A tryptophan on a surface loop, with a phenylalanine and a glutamate nearby, marked the site on dual specificity protein phosphatase 23 where a 68-residue minibinder was modelled.

The target sequence was: MMQMLVELVYGLYMLVSCNQGPVSMAERPSSFSWVIQGKLCALAFPHRAENIRWLYKEGVRHLVSLTYRLPPVDSCPNLNSIHMKIEDFTPPTIEQVDRFIHIVESNSIIGEAVAVHCQWGRGRTGTMIACYFVKTRKISGQEAIEEIRRIRPGSIETYDQEKMVIQYYQQLKSRGEV

The starting binder was: MKLEFRIPTPSPEDYSDEELIDYLIKYAYHKIVSYFKRNNLNLKLVPELMKKVKVYKKGDYWYVEMHN

Predicted structure:
Amino acid sequence: MMQMLVELVYGLYMLVSCNQGPVSMAERPSSFSWVIQGKLCALAFPHRAENIRWLYKEGVRHLVSLTYRLPPVDSCPNLNSIHMKIEDFTPPTIEQVDRFIHIVESNSIIGEAVAVHCQWGRGRTGTMIACYFVKTRKISGQEAIEEIRRIRPGSIETYDQEKMVIQYYQQLKSRGEV
Amino acid sequence: MKLEFRIPTPSPEDYSDEELIDYLIKYAYHKIVSYFKRNNLNLKLVPELMKKVKVYKKGDYWYVEMHN
């Protein structure tokens, strides 16, 4: 009952966020937003060559693809394509999370922005970014889930994805990193 | 129990209706399972609830609804 009211609210919020697409040019990929301006952004699957070129023009230098197939990255060879497959509706592994965070932080030092995407920019992408928040902001898994859902409504689609974020916090605690 | 969600219709060149329907049905399934797990409810009831899930296109949006 309470969860269903929360999903109704999320449904309304998703409608507002998604309406920005009709105003944008065909070049902008669906569901694009900066999570951290100039450092980390997220998007849905960039289907078109012009989406890839738009990302590059926007300052993106590294594209982390969580889908089974790659987007048309050959259209912009100067964009570094990093393929990190995660099955739809499942969480990343701890190793994949650690690698993703390293990619974002190491490239931020040289001023190069990273984009991360899955098919819809919600489940796998949201889970990865929540884990990034756990590590870099030293916050709990629940706080990170709430934060990414505030920034990108509908983020993190499954119970197992939510549990991964919480589990990652515990993993970092055991490693002395939070 | 009530589930309601909608997304803007994406470009047909980017996504087929079949891909969208498949995604939205799976999304509904995982939201229902997540609710049941959080509340320690009997997961054996989920298949009957899934029969009540409706996915349809209306105007510029695709809708997912379940009303129990």

All structures and binding effects described here were computed, and none was measured.

In the starting model, the binder's first helix ran from target loop residues W120, F89 and E157 to a target helix bearing Y159, D160 and E162. The binder loop preceding the first helix lay against target H47 and Q119.

The first variant, R to K at position 38 in the binder's first helix, left predicted binding unchanged. The arginine had formed a salt bridge with target E162. Lysine kept that bridge and also rested against target Y159 as the binder shifted. Either positive side chain appeared able to pair with the glutamate, and the starting design remained the running best.

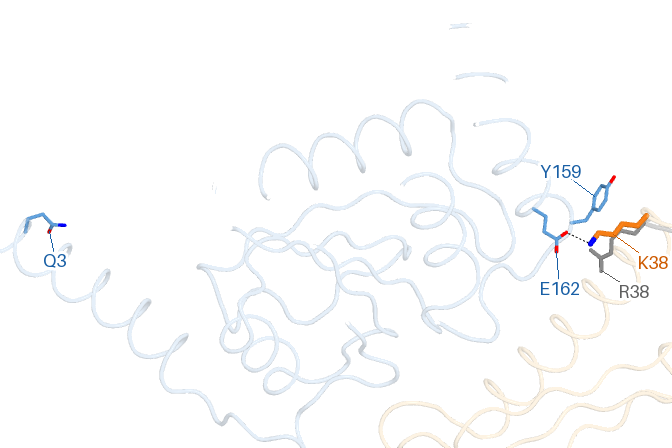
R to K at binder position 38, with the old side chain in gray, the new one in orange, and target Q3, Y159 and E162 in blue. In every panel, a dashed line is a polar contact in that particular model; the text goes by what most predictions agree on, which may be fewer bonds.

Y to N at position 27, in the same helix, was predicted to be tolerated. The tyrosine had hydrogen-bonded to target R122 and leaned on target E157, whereas the shorter asparagine only grazed target F89 and E157. The tyrosine may have contributed little overall, although a new hydrogen bond from binder D14 to target S30 could have masked a loss. The replacement was not kept.

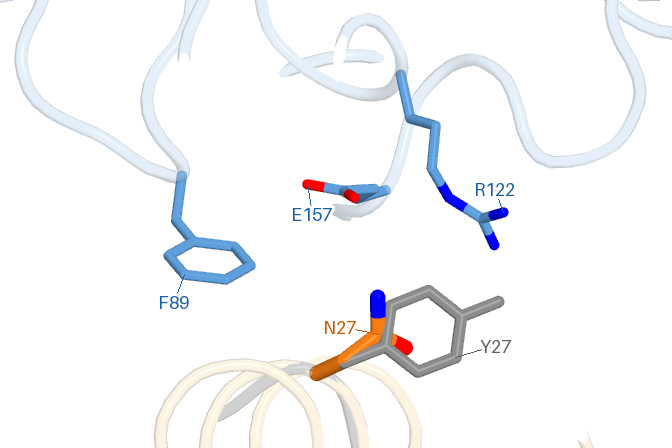
Y to N at binder position 27, with target F89, R122 and E157.

With Y to R at position 23, a helical turn earlier, predicted binding was again unchanged. The tyrosine had nestled against target F89, W120 and E157 and hydrogen-bonded to that glutamate. Arginine still lay along both aromatic rings and formed salt bridges with target D88 and E157. Its long stem and charged tip plausibly stood in for the ring and hydroxyl. The running best retained tyrosine.

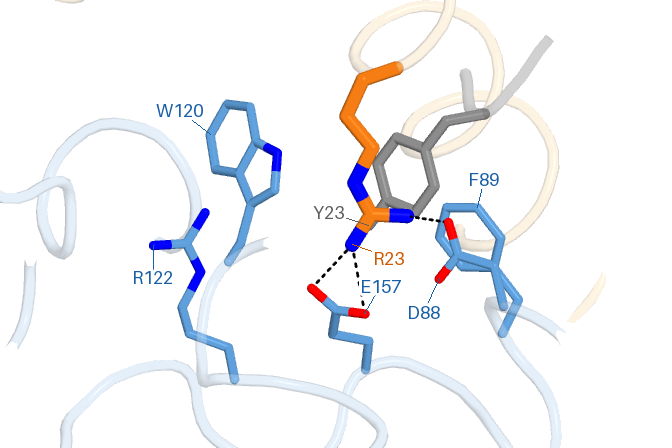
Y to R at binder position 23, among target D88, F89, W120, R122 and E157.

M to Y at position 66, in the binder's third strand, performed on a par with the running best in silico. Neither side chain made lasting contact with the target, which probably explained the indifference. The binder moved and its D14 gained a hydrogen bond to target S30, but the replacement was not carried forward.

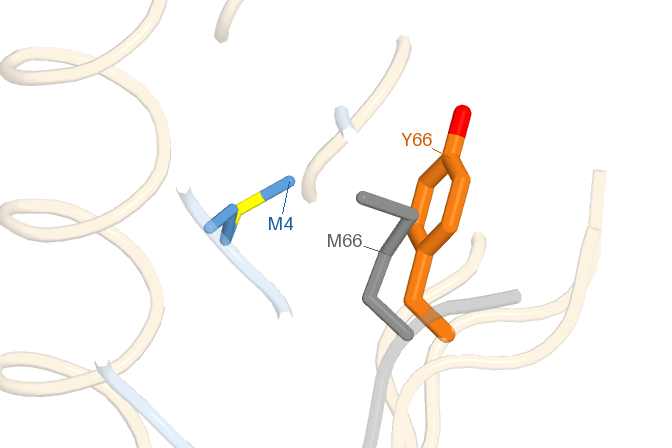
M to Y at binder position 66, with target M4.

Y to L at position 27 outperformed the running best in silico by a wide margin. Leucine gave up the hydrogen bond to target R122 but stayed against target E157, and the binder settled into a different position. Because asparagine had brought no benefit, removing the ring was unlikely to be the whole explanation. A compact, nonpolar side chain that favors helices may have fitted better against the glutamate's carbon stem. This variant became the running best.

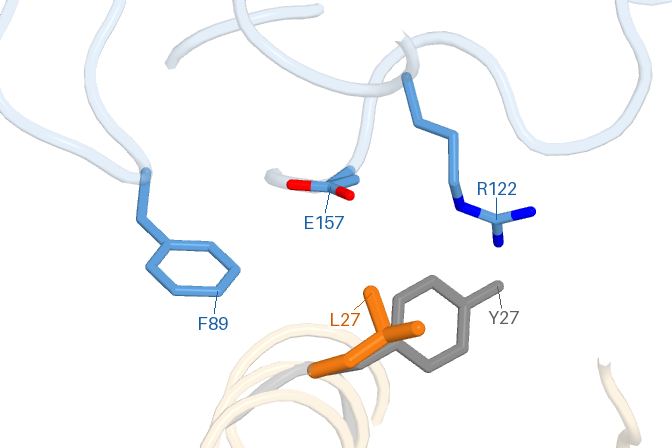
Y to L at binder position 27, with target F89, R122 and E157 and the old binder laid onto the new pose.

Y to F at position 23 was predicted to be severely damaging. In the new running best, the tyrosine hydrogen-bonded to both target R122 and E157. Phenylalanine preserved the contacts with target F89 and W120 and reached target L15, but lost those polar links. The binder also shifted, breaking the backbone hydrogen bond from its D14 to target H47. Aromatic packing alone seemed insufficient here, and tyrosine stayed.

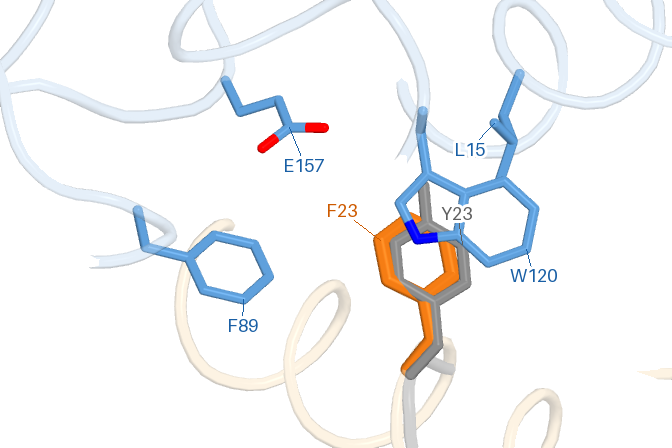
Y to F at binder position 23, with target L15, F89, W120 and E157 and the old binder superimposed on the new pose.

The variant with L to K at position 20, early in the first helix, was predicted to bind worse. Both side chains touched target W120. In the altered pose, binder P10 and Y15 gained contacts with target W120 and Q119 respectively, while the backbone of binder D14 lost its hydrogen bond to target H47. A long, charged side chain may have been costly to shield from water beside the tryptophan. The variant was set aside.

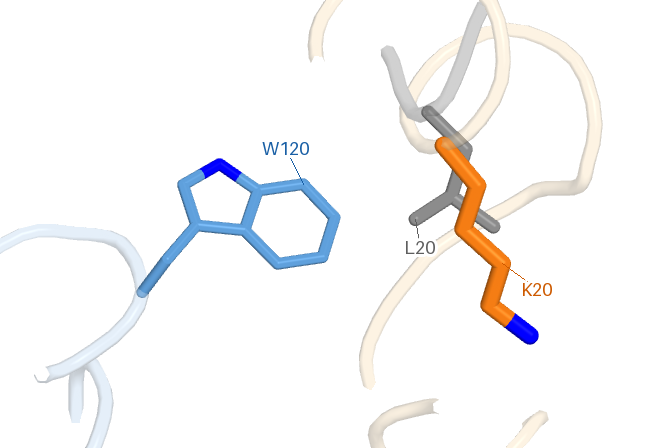
L to K at binder position 20, beside target W120.

D to S at position 14, in the binder loop, made no appreciable difference to predicted binding. The aspartate had hydrogen-bonded to target S30, formed a salt bridge with target R48, and met target H47 through packing and a backbone hydrogen bond. Serine merely brushed target S30 and H47. Polar contacts compete with water, so those of the aspartate may have offered little net gain. The running best was unchanged.

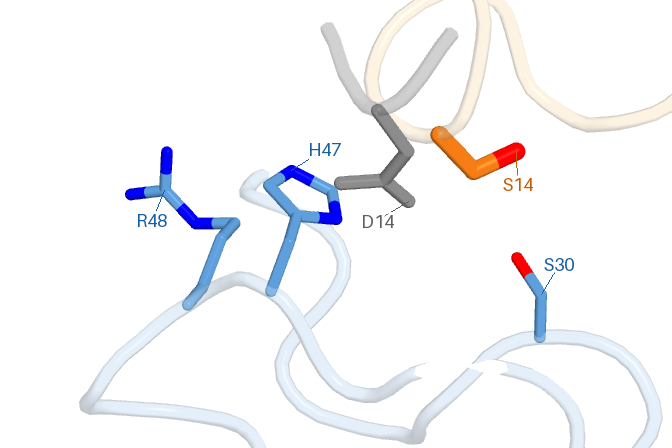
D to S at binder position 14, with target S30, H47 and R48.

K to E at position 37, toward the far end of the first helix, was predicted to be tolerated. The reversal traded a salt bridge with target D160 for like charges at close range, yet the side chain still lay against target Y159. Elsewhere, target R122 lost its hydrogen bond to binder Y23 and gained contact with binder I7. The charge pair at position 37 thus seemed dispensable, though lysine was retained.

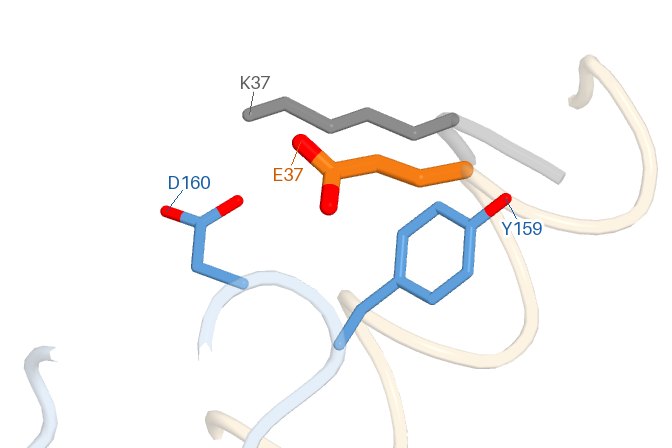
K to E at binder position 37, with target Y159 and D160.

Predicted binding was reduced by D to L at position 14. Leucine remained against target H47 but lost the backbone hydrogen bond to it, along with the polar links to target S30 and R48. Serine had shed the same bonds without penalty, so the likelier cause was a bulky, nonpolar group in a polar stretch of the interface. Aspartate stayed.

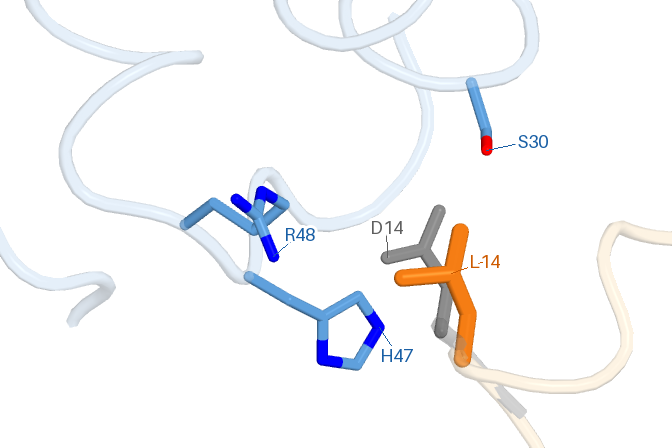
D to L at binder position 14, with target S30, H47 and R48.

Y to Q at position 23 underperformed the running best badly in silico. Glutamine only skimmed target D88, Q119 and W120, reproducing neither the tyrosine's aromatic packing nor its hydrogen bonds to target R122 and E157. Binder Y15 rearranged its hydrogen bonds and binder L27 reached target F89, without making up the deficit. Polarity alone apparently could not fill this position, and the variant was dropped.

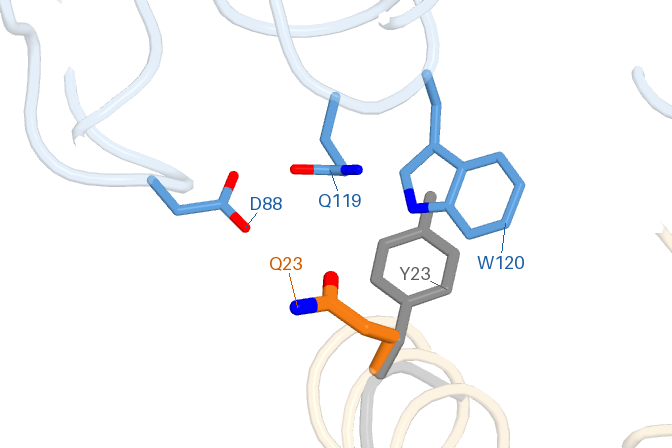
Y to Q at binder position 23, with target D88, Q119 and W120 and the old binder laid onto the new pose.

H to I at position 30, midway along the first helix, was predicted to be damaging. Isoleucine touched target F89 and T158 just as histidine had, and some contacts were gained nearby. Farther along, however, binder K37 parted from target Y159 and D160, and binder R38 lost its salt bridge with target E162. Exchanging a flat ring for a branched side chain may have eased that end of the helix off the target. Histidine was kept.

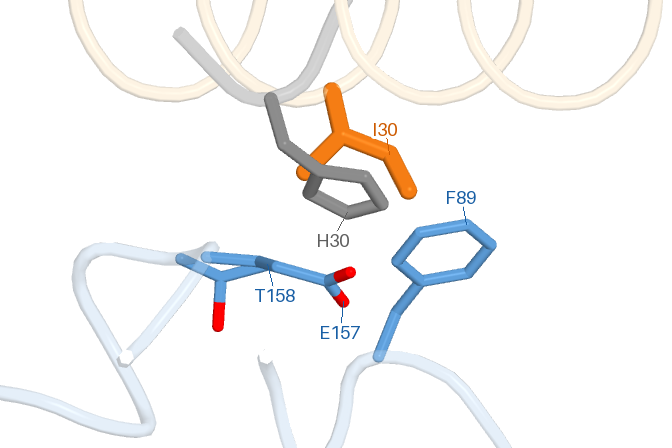
H to I at binder position 30, with target F89, E157 and T158.

After L to K at position 27, predicted binding was sharply reduced. Where leucine had simply rested against target E157, lysine formed a salt bridge with it, while binder Y23 lost its hydrogen bond to target R122. The bridge may not have repaid the cost of confining a positive charge near that arginine. This agreed with a preference for a nonpolar side chain at position 27, and leucine remained.

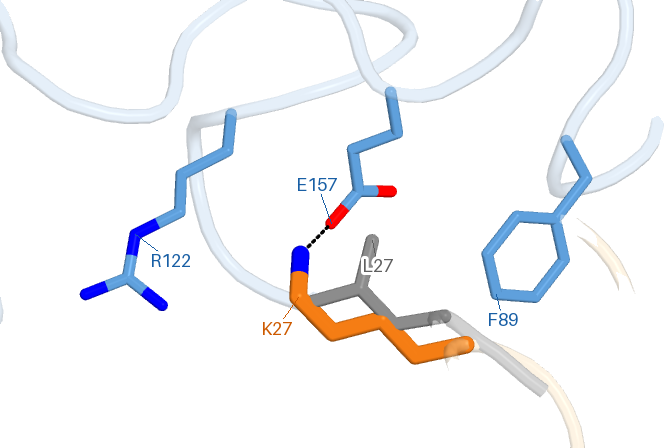
L to K at binder position 27, with target F89, R122 and E157.

The variant carrying Y to M at position 23 was predicted to bind worse. Methionine lay against target Q119 and W120 but gave up target F89, R122 and E157. Binder D14 and Y15 lost hydrogen bonds, and binder L20 left target W120. New nonpolar contacts from binder L3, F5 and I7 might explain why the penalty was milder than with phenylalanine or glutamine. Tyrosine again stayed.

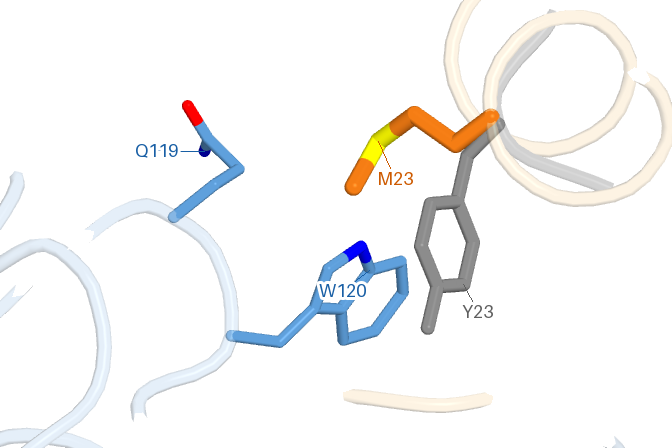
Y to M at binder position 23, with target Q119 and W120 and the old binder superimposed on the new pose.

R to K at position 38, now in a binder carrying L27, was predicted to be advantageous. Both side chains rested on target Y159 and paired with target E162, and the shift in pose cost binder K37 its salt bridge with target D160. These contacts did not explain the gain. Since the same replacement had been neutral in the starting design, its value seemed to depend on the leucine at position 27. The variant became the running best.

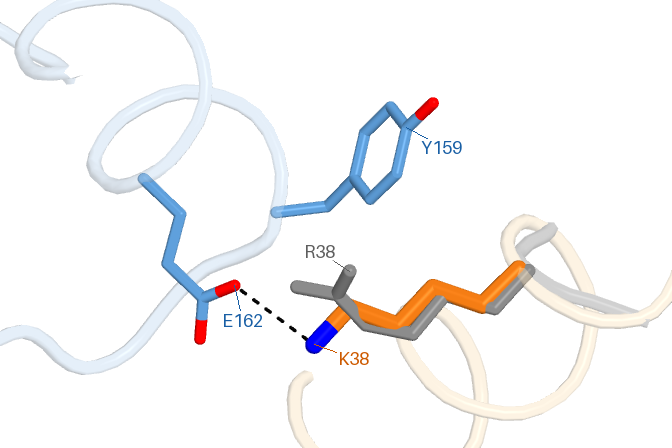
R to K at binder position 38, with target Y159 and E162 and the old binder laid onto the new pose.

L to T at position 20 improved predicted binding. Threonine maintained the contact with target W120, and the binder held its position. Binder P10 now reached the same tryptophan, and binder Y15 gained packing against target H47 and a hydrogen bond to the backbone of target F45, although binder D14 lost its bond to target S30. The smaller side chain may have let the loop settle in without the burden of lysine's length and charge. This replacement was kept.

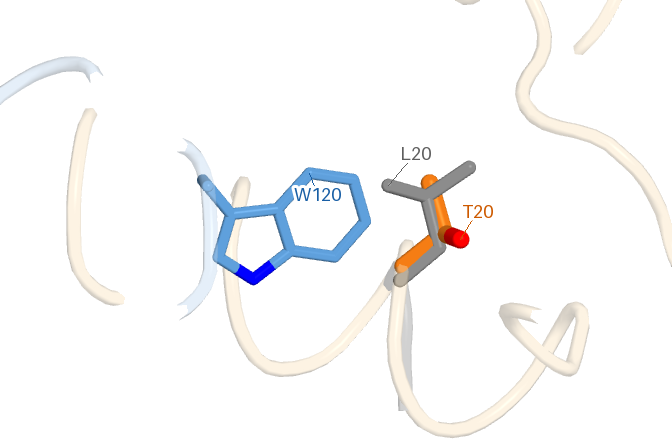
L to T at binder position 20, with target W120 and the old binder superimposed on the new pose.

That variant was the best overall, combining L to T at position 20, Y to L at position 27 and R to K at position 38. It was predicted to bind far better than the starting design, and its interface was modelled with confidence.

Its sequence was: MKLEFRIPTPSPEDYSDEETIDYLIKLAYHKIVSYFKKNNLNLKLVPELMKKVKVYKKGDYWYVEMHN

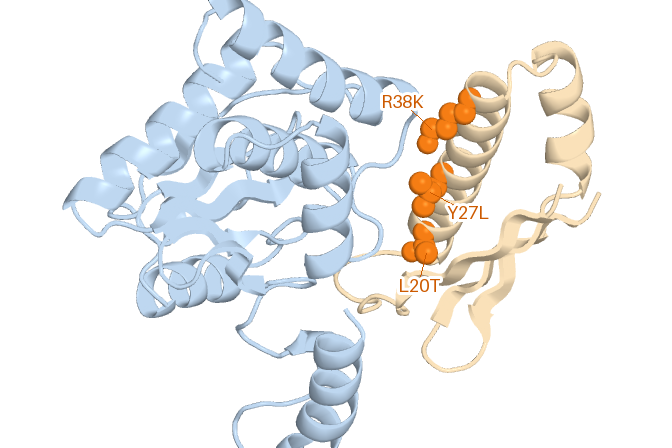
The whole final complex, with the target in pale blue, the binder in pale orange, and the side chains that differ from the start as orange spheres.

Taken together, the predictions favored a binder helix anchored at positions 23 and 27. Position 23 called for a side chain that both packed against target F89 and W120 and made a polar link to target E157. Tyrosine did so, as did arginine, which was tried only in the starting design, whereas phenylalanine, glutamine and methionine fell short. At position 27, nonpolar leucine was favored over tyrosine, asparagine and lysine, even though lysine offered a salt bridge.

Around that core, the predictions favored a small, uncharged threonine at binder position 20 beside target W120, histidine over isoleucine at position 30, and, with L27 present, lysine at position 38 against target Y159 and E162. Binder position 14 suited a small polar residue, while positions 37 and 66 tolerated the replacements tried. Binder Y15 engaged target F45, H47, Q119 and W120, but was never varied. The models argued against a bulky nonpolar residue at position 14, against lysine at 20 or 27, and above all against giving up either the packing or the polar link at 23.